Engineer: The target is a bacterial PqqD family protein: MNSRYYVPMNDNSVIVRADGWLTAWIDNDLMMMHAESNFYLNLSGSGGRIWELLEHPCTVPDLCNALASEFDIQPETVRPEVLAFLDQLFLRKAIDVDPPILA

The starting nanobody, numbered sequentially along its chain, is: QVQLQESGGGLVQPGGSLRLSCAASGRISSINVMSWFRQAPGKEREFVATAGSSGLFTFYADSVQGRFTVSRDNAKNTVYLQMNSLKPEDTAVYYCAIYDYGSSGEYSIYWGQGTQVTVSS

Predicted complex (target, then binder):
């Protein structure tokens, strides 16, 4: 069964951390807890690195370029993995996506 | 077309282990994201785990964190799910999925046929 979906973000979208998440590194994992909802999220390795990069707002290409440089991989190769990861964060309300400013 | 074949399901006692496999074949331009989902009777299909081809990204649903491990063999286009400390709540049909992301933020999901995992109480 094949389905076509739209991810809520594209290369022009600005990705930001959502409010209310407390974080701590435990070994190689970034442990996240949302204080008001009591949801937990554990980000291993590079997932935690994306969270660190989102200390400041980033676009999808910004994240891909940073990871590509850090891990010596092409941005276009990592892009699908980054999008899949951001989708999981978005579904758990860990990030927000700022749309273009409308006139 | 992409073909996905899951295997490794079965009946196991609580606390036991199983290892699932999913091999992808067919005309595939790139398989960068392979995921596992599961669906228990009467419930919606839920995310379990994802493995990226680069080895940089793995992540898990909260309910399986620490008990399940996803891995892949890129040479074989195969993703694995090692399931330890199984609970009756893990009983479900487990599905392999491939995400095919487009340049405009769209994507498609290709599903396997599923493999039954039953954890008897």
């Amino acid at each position: 069964m094949n389905s076509r979906y739209y991810v809520p973000m594209n290369d022009n979208s600005v990705i930001v951390r959502a409010d209310g998440w407390l974080t701590a590194w435990i070994d190689n994992d970034l442990m996240m807890m949302h204080a008001e909802s009591n949801f937990y999220l554990n980000l291993s390795g590079s997932g935690g690195r994306i969270w660190e990069l989102l200390e400041h707002p980033c676009t999808v290409p910004d994240l891909c370029n940073a990871l590509a440089s850090e891990f010596d991989i092409q941005p276009e190769t990592v892009r699908p993995e980054v999008l899949a990861f951001l989708d999981q964060l978005f579904l758990r309300k860990a990030i927000d996506v700022d749309p273009p400013i409308l006139a | 077309q992409v073909q996905l074949q899951e295997s490794g399901g079965g009946l196991v006692q609580p606390g036991g282990s199983l290892r699932l496999s999913c091999a992808a074949s067919g005309r595939i331009s790139s398989i960068n994201v392979m995921s596992w989902f599961r669906q228990a009777p009467g419930k919606e299909r839920e995310f379990v785990a994802t493995a990226g081809s680069s080895g940089l990204f793995t992540f898990y649903a909260d309910s399986v964190q620490g008990r399940f491990t996803v891995s892949r063999d890129n040479a074989k286009n195969t993703v694995y799910l090692q399931m330890n400390s199984l609970k009756p709540e893990d009983t479900a049909v487990y599905y392999c999925a491939i995400y095919d992301y487009g340049s405009s933020g769209e994507y498609s999901i290709y599903w396997g046929q599923g493999t039954q995992v039953t954890v008897s109480s």

All structures and binding outcomes here are computed, and would need experiments to confirm them.

The first round is T58→W in the binder's CDR2. Is the variant predicted to be a stronger binder than the starting design, or a weaker one?

Analyst: Neither; it is predicted to bind equivalently. T58 hydrogen-bonds to target S44 through both backbone and side chain, whereas tryptophan rests against target S44 and G45. Packing may roughly repay the lost bonds. The starting design remains the parent, the best so far, on which each round builds.

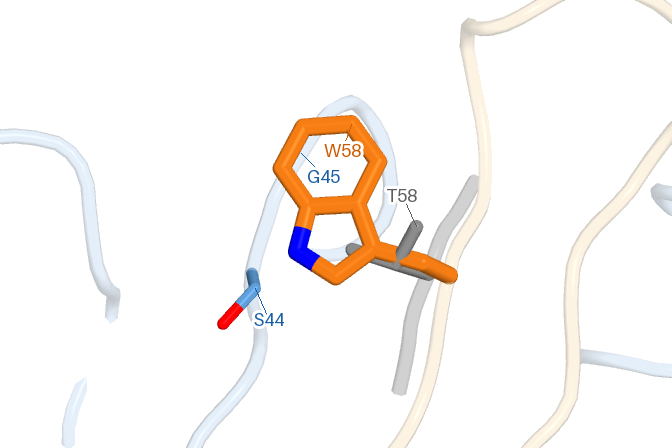
T58→W beside target S44 and G45, with the old side chain gray, the new one orange and target residues blue. Each close-up shows one of several predicted models, with close polar atoms joined by dashes; the discussion ignores those that don't recur across predictions.

Engineer: Pick the word for binding with S53→R in CDR2 and Y107→R in CDR3: stronger or weaker?

Analyst: Stronger, by prediction. Binder position 53 loses its side-chain hydrogen bond to target E81 but keeps the backbone one. Position 107 trades packing along target Y5, Y6 and V7, and a backbone bond to Y5, for a salt bridge with target D87, which binder Y101 now also hydrogen-bonds. Engaging that carboxylate may outweigh the losses, though neither change is isolated. Both carry forward.

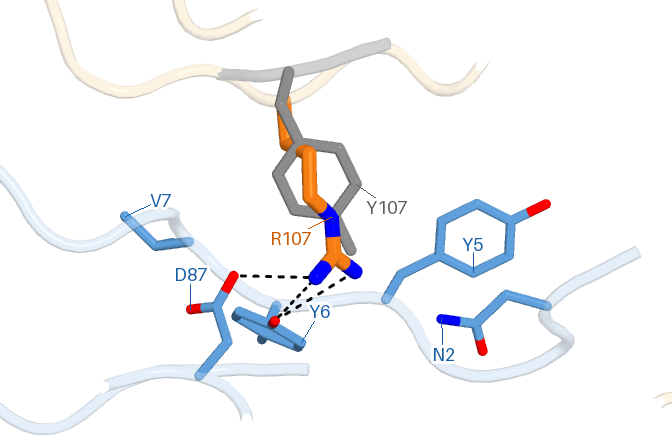
Y107→R with target N2, Y5, Y6, V7 and D87.

Engineer: Does F57→I in CDR2, with Y99→F in CDR3, outperform the parent?

Analyst: Yes, it is predicted to. F57 touches target S46, G47, I50, E81, V82 and F85; the smaller isoleucine keeps E81 and F85. Y99 only grazes target A84 and Q88, while phenylalanine, lacking the hydroxyl, settles against target Y5. Binder R107 also gains contact with target Y6 and V7. The loops may seat better, but the credit cannot be divided. Both changes join the parent.

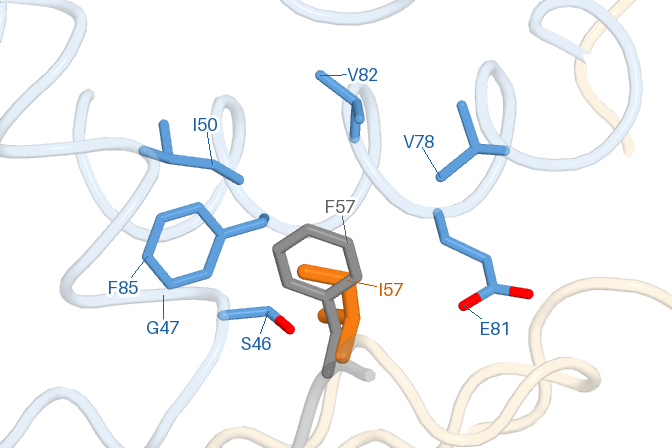
F57→I with target S46, G47, I50, V78, E81, V82 and F85.

Engineer: In which direction does I31→S in CDR1 shift affinity?

Analyst: Upward; predicted affinity rises. Isoleucine has no lasting target contact, and serine just brushes target P80, so local contacts explain little. Elsewhere, the backbones of binder G55, L56 and I57 gain hydrogen bonds to target E81, while binder N32 and L56 lose some packing. The benefit may be indirect. S31 is kept.

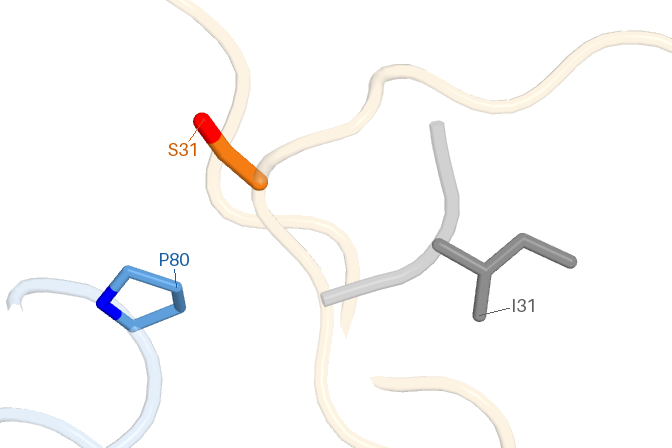
I31→S near target P80, with the old binder laid onto the new pose.

Engineer: What consequence do G52→K and L56→M, both in CDR2, have for binding?

Analyst: Predicted binding becomes far weaker. In the parent, G52 sits at the edge of target E81, while L56 packs against target S46 and F71 and bonds through its backbone to S46 and E81. The variant has no reliable pose, so crowding by lysine is only a possibility. The parent stays.

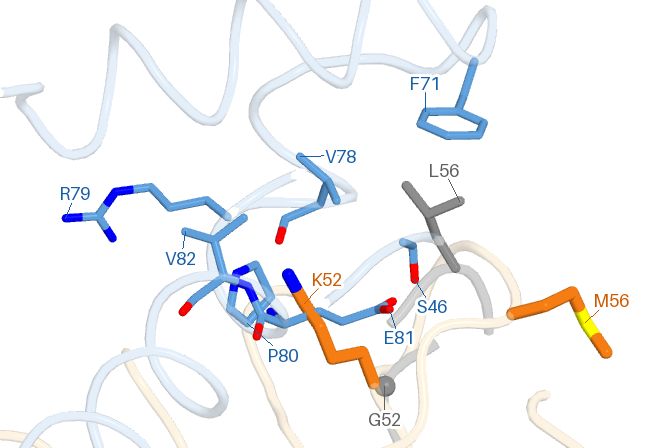
G52→K and L56→M laid onto the parent's pose, near target S46, F71 and E81.

Engineer: What's the binding outcome of L56→G with R107→Y?

Analyst: A large predicted reduction, with no dependable placement on the target. Glycine removes the side chain that meets target F71, and tyrosine cannot form the salt bridge to target D87. Either loss could matter, and neither change is kept.

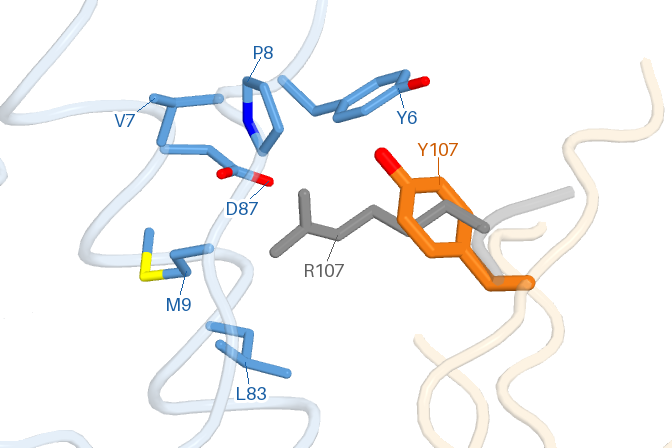
R107→Y laid onto the parent's pose, near target Y6, V7 and D87.

Engineer: Which describes the variant with S54→A and L56→D: a stronger binder than the parent, or a weaker one?

Analyst: A far weaker one in the prediction, and its pose is uncertain. Alanine lacks the hydroxyl that binder S54 offers target E81. Aspartate puts a negative charge near that glutamate, where leucine covers target F71. Both plausibly hurt, and the parent stands.

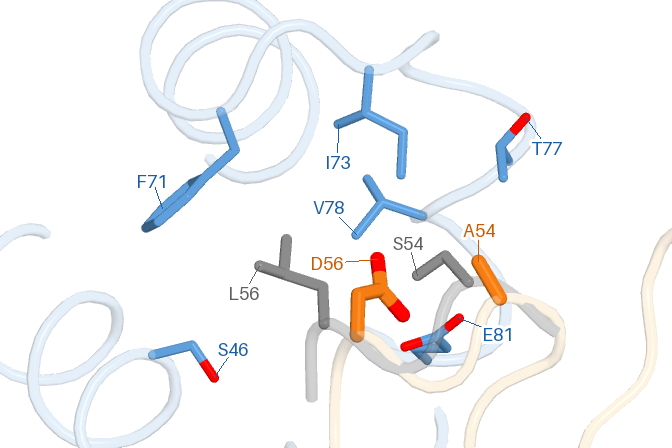
S54→A and L56→D laid onto the parent's pose, near target S46, F71 and E81.

Engineer: Stronger or weaker for S31→P with V33→L, both in CDR1?

Analyst: Much weaker, as modelled. Binder S31 hardly meets the target, but V33 fits against the target helix at P80, E81 and A84. Leucine may be too long there, or proline may distort the loop; without a trustworthy pose, the cause stays open. Both are dropped.

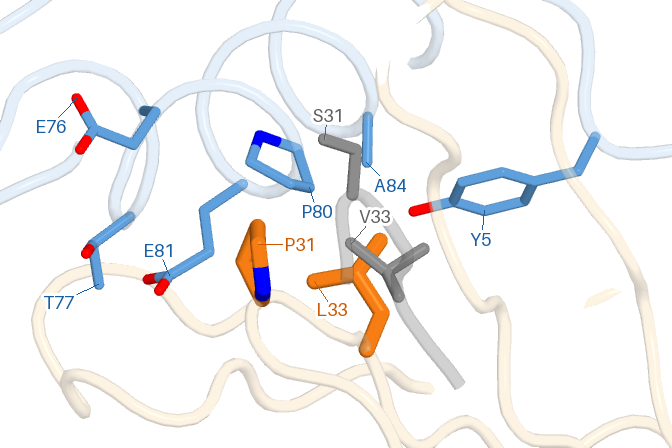
S31→P and V33→L with target residues including P80, E81 and A84.

Engineer: Does I57→W with T58→S outperform the parent?

Analyst: No, it is predicted to underperform by a wide margin. Isoleucine lies against target E81, V82 and F85; tryptophan hydrogen-bonds to E81 and packs against A84 and F85. Serine bonds to target S44, which this parent's T58 only skims. However, the pose shifts, pulling binder V33 off target P80 and E81, and binder F37 off target Y5. The bulky ring may displace the binder, costing more than the new bonds return. The parent is retained.

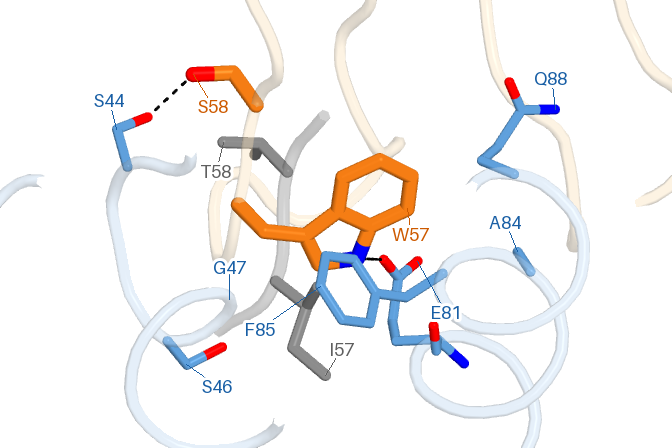
I57→W and T58→S with target residues including S44, E81, A84 and F85.

Engineer: Predict the direction in which G52→K alone shifts affinity.

Analyst: Downward; affinity is expected to drop steeply, and no credible pose emerges. Glycine makes only glancing contact with target E81, so its value probably lies in its small size or backbone freedom. Lysine alone does the damage, despite the opposite charge nearby. G52 stays.

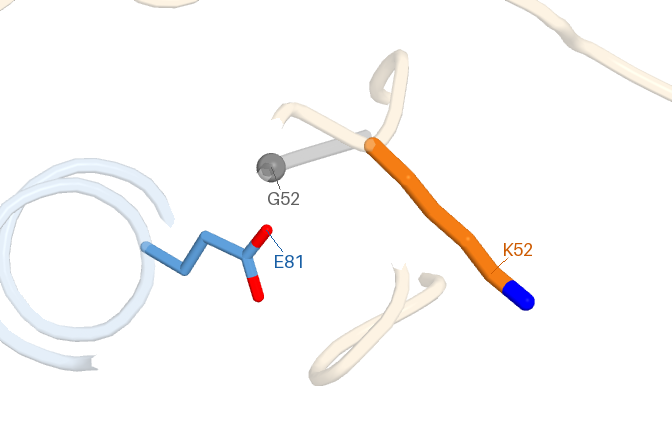
G52→K with target E81.

Engineer: What does G52→K do to binding when paired with I57→L?

Analyst: Computed binding becomes far weaker, with no settled pose. Leucine would keep a hydrophobic group facing target V82 and F85, but it does not rescue the lysine, and its own effect cannot be read. Neither carries forward.

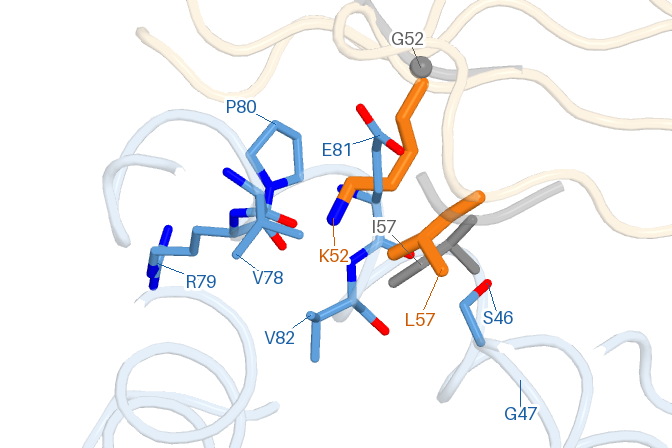
G52→K and I57→L laid onto the parent's pose, near target S46, E81 and V82.

Engineer: What's the outcome of S54→R with I57→S?

Analyst: A large reduction in predicted binding. Arginine replaces the short hydroxyl side chain bonded to target E81, and serine removes the hydrophobic bulk against target V82 and F85. Either might unseat CDR2, but the variant cannot be placed reliably. The parent holds.

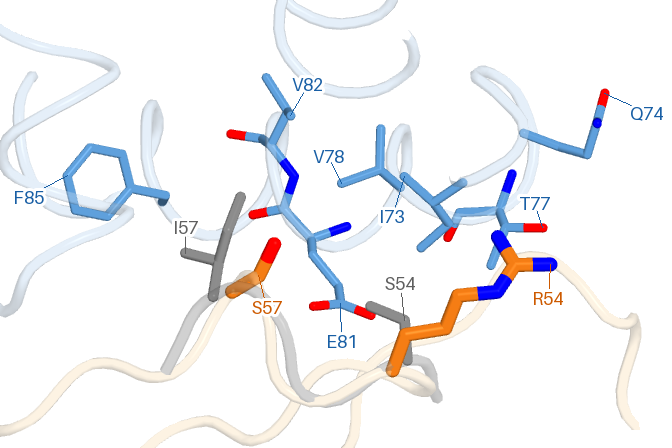
S54→R and I57→S laid onto the parent's pose, near target E81, V82 and F85.

Engineer: Is the variant with V33→N and R107→I a stronger binder than the parent, or a weaker one?

Analyst: A weaker one, by prediction. Asparagine touches target P80 and bonds to its backbone, but gives up valine's packing on E81 and A84. Isoleucine still meets target Y6, yet loses the V7 hydrogen bond and D87 salt bridge. Binder Y101 also lets go of target A84 and D87. Both changes may contribute, and both are set aside.

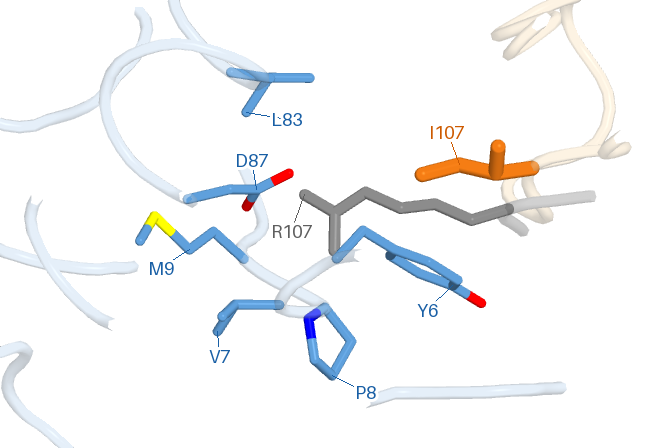
R107→I with target residues including Y6, V7 and D87.

Engineer: Pick the word for G52→D with F99→Y: stronger or weaker?

Analyst: Far weaker, as computed, and the pose is unresolved. Aspartate adds bulk and like charge near target E81, while tyrosine restores a hydroxyl to the ring touching target Y5. Given the lysine result, losing glycine is a reasonable suspect, though unproven here. The parent is unchanged.

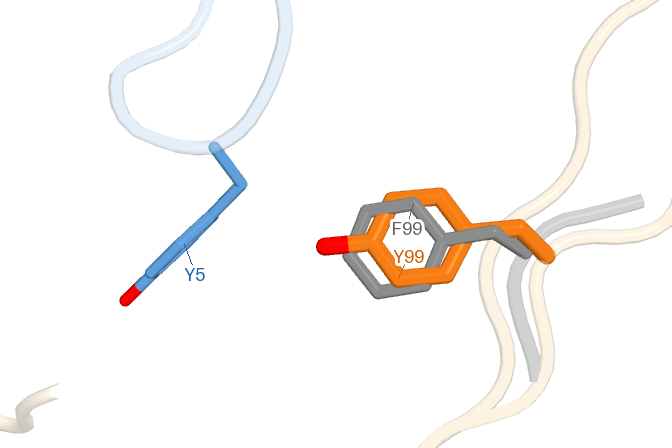
F99→Y laid onto the parent's pose, beside target Y5.

Engineer: Does the S54→D variant outperform the parent?

Analyst: No, it is expected to underperform. The backbone hydrogen bond to target E81 survives, but serine's side-chain bond gives way to a carboxylate close to that glutamate. Binder R53 loses its bond to E81 too. Charge repulsion is the likely cause, and S54 stays.

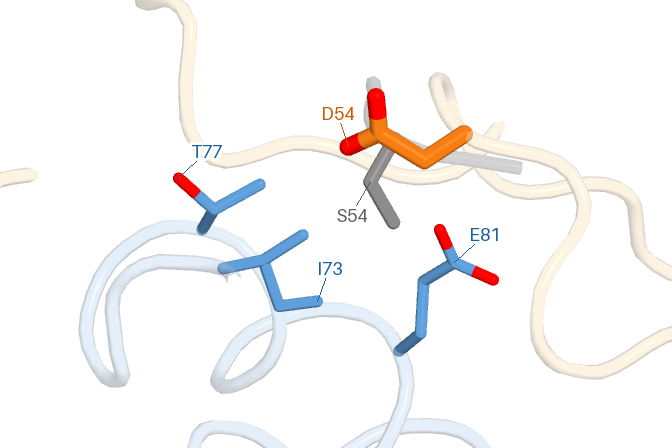
S54→D with target I73, T77 and E81.

Engineer: Which way do I57→P and R107→V shift affinity?

Analyst: Downward; predicted affinity falls sharply, with no convincing pose. Proline has no backbone NH to donate to target E81, and valine cannot replace arginine's bonds to target V7 and D87. Either could be responsible, and neither is adopted.

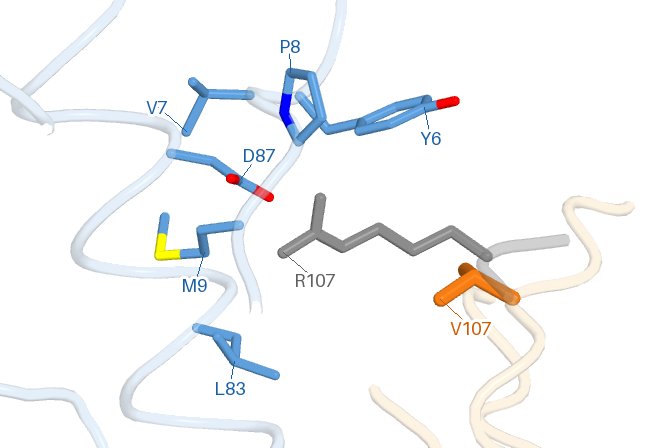
R107→V laid onto the parent's pose, near target Y6, V7 and D87.

Engineer: Which design is best overall?

Analyst: The one carrying I31→S, S53→R, F57→I, Y99→F and Y107→R. It is predicted to bind far better than the start, with a confidently modelled interface.

Its sequence is: QVQLQESGGGLVQPGGSLRLSCAASGRISSSNVMSWFRQAPGKEREFVATAGRSGLITFYADSVQGRFTVSRDNAKNTVYLQMNSLKPEDTAVYYCAIFDYGSSGERSIYWGQGTQVTVSS

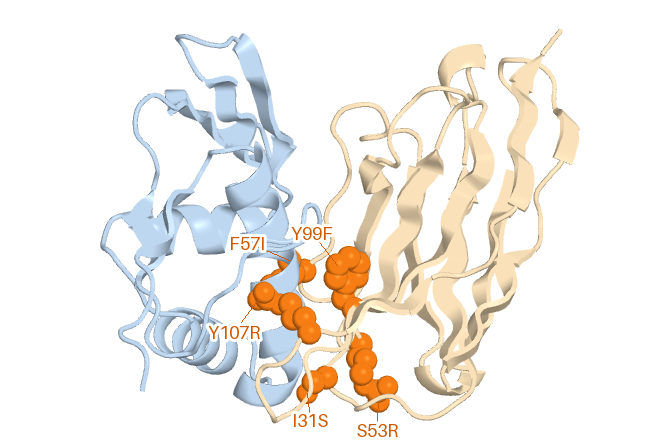
The final complex, with the target pale blue, the binder pale orange and side chains that differ from the start as orange spheres.

Engineer: What does this target want from a binder?

Analyst: The predictions favor a CDR2 that surrounds target E81 with backbone hydrogen bonds from binder positions 53 to 57, with glycine at 52 and a serine hydroxyl at 54. Moderate hydrophobic side chains flank it: binder V33 on target P80 and A84, L56 on target F71, and I57 on target V82 and F85. Binder F59 adds aromatic packing on target F85 and Q88, and serine is preferred to isoleucine at peripheral position 31.

In CDR3, they favor binder R107 and Y101 bonding to target D87, and F99 joining binder F37, I109 and W111 around target Y5.

They disfavor lysine at binder position 52 and a negative charge at 54. Less certainly, since the evidence comes from paired changes, they argue against replacing V33, L56 or R107, and against tryptophan, serine or proline at 57.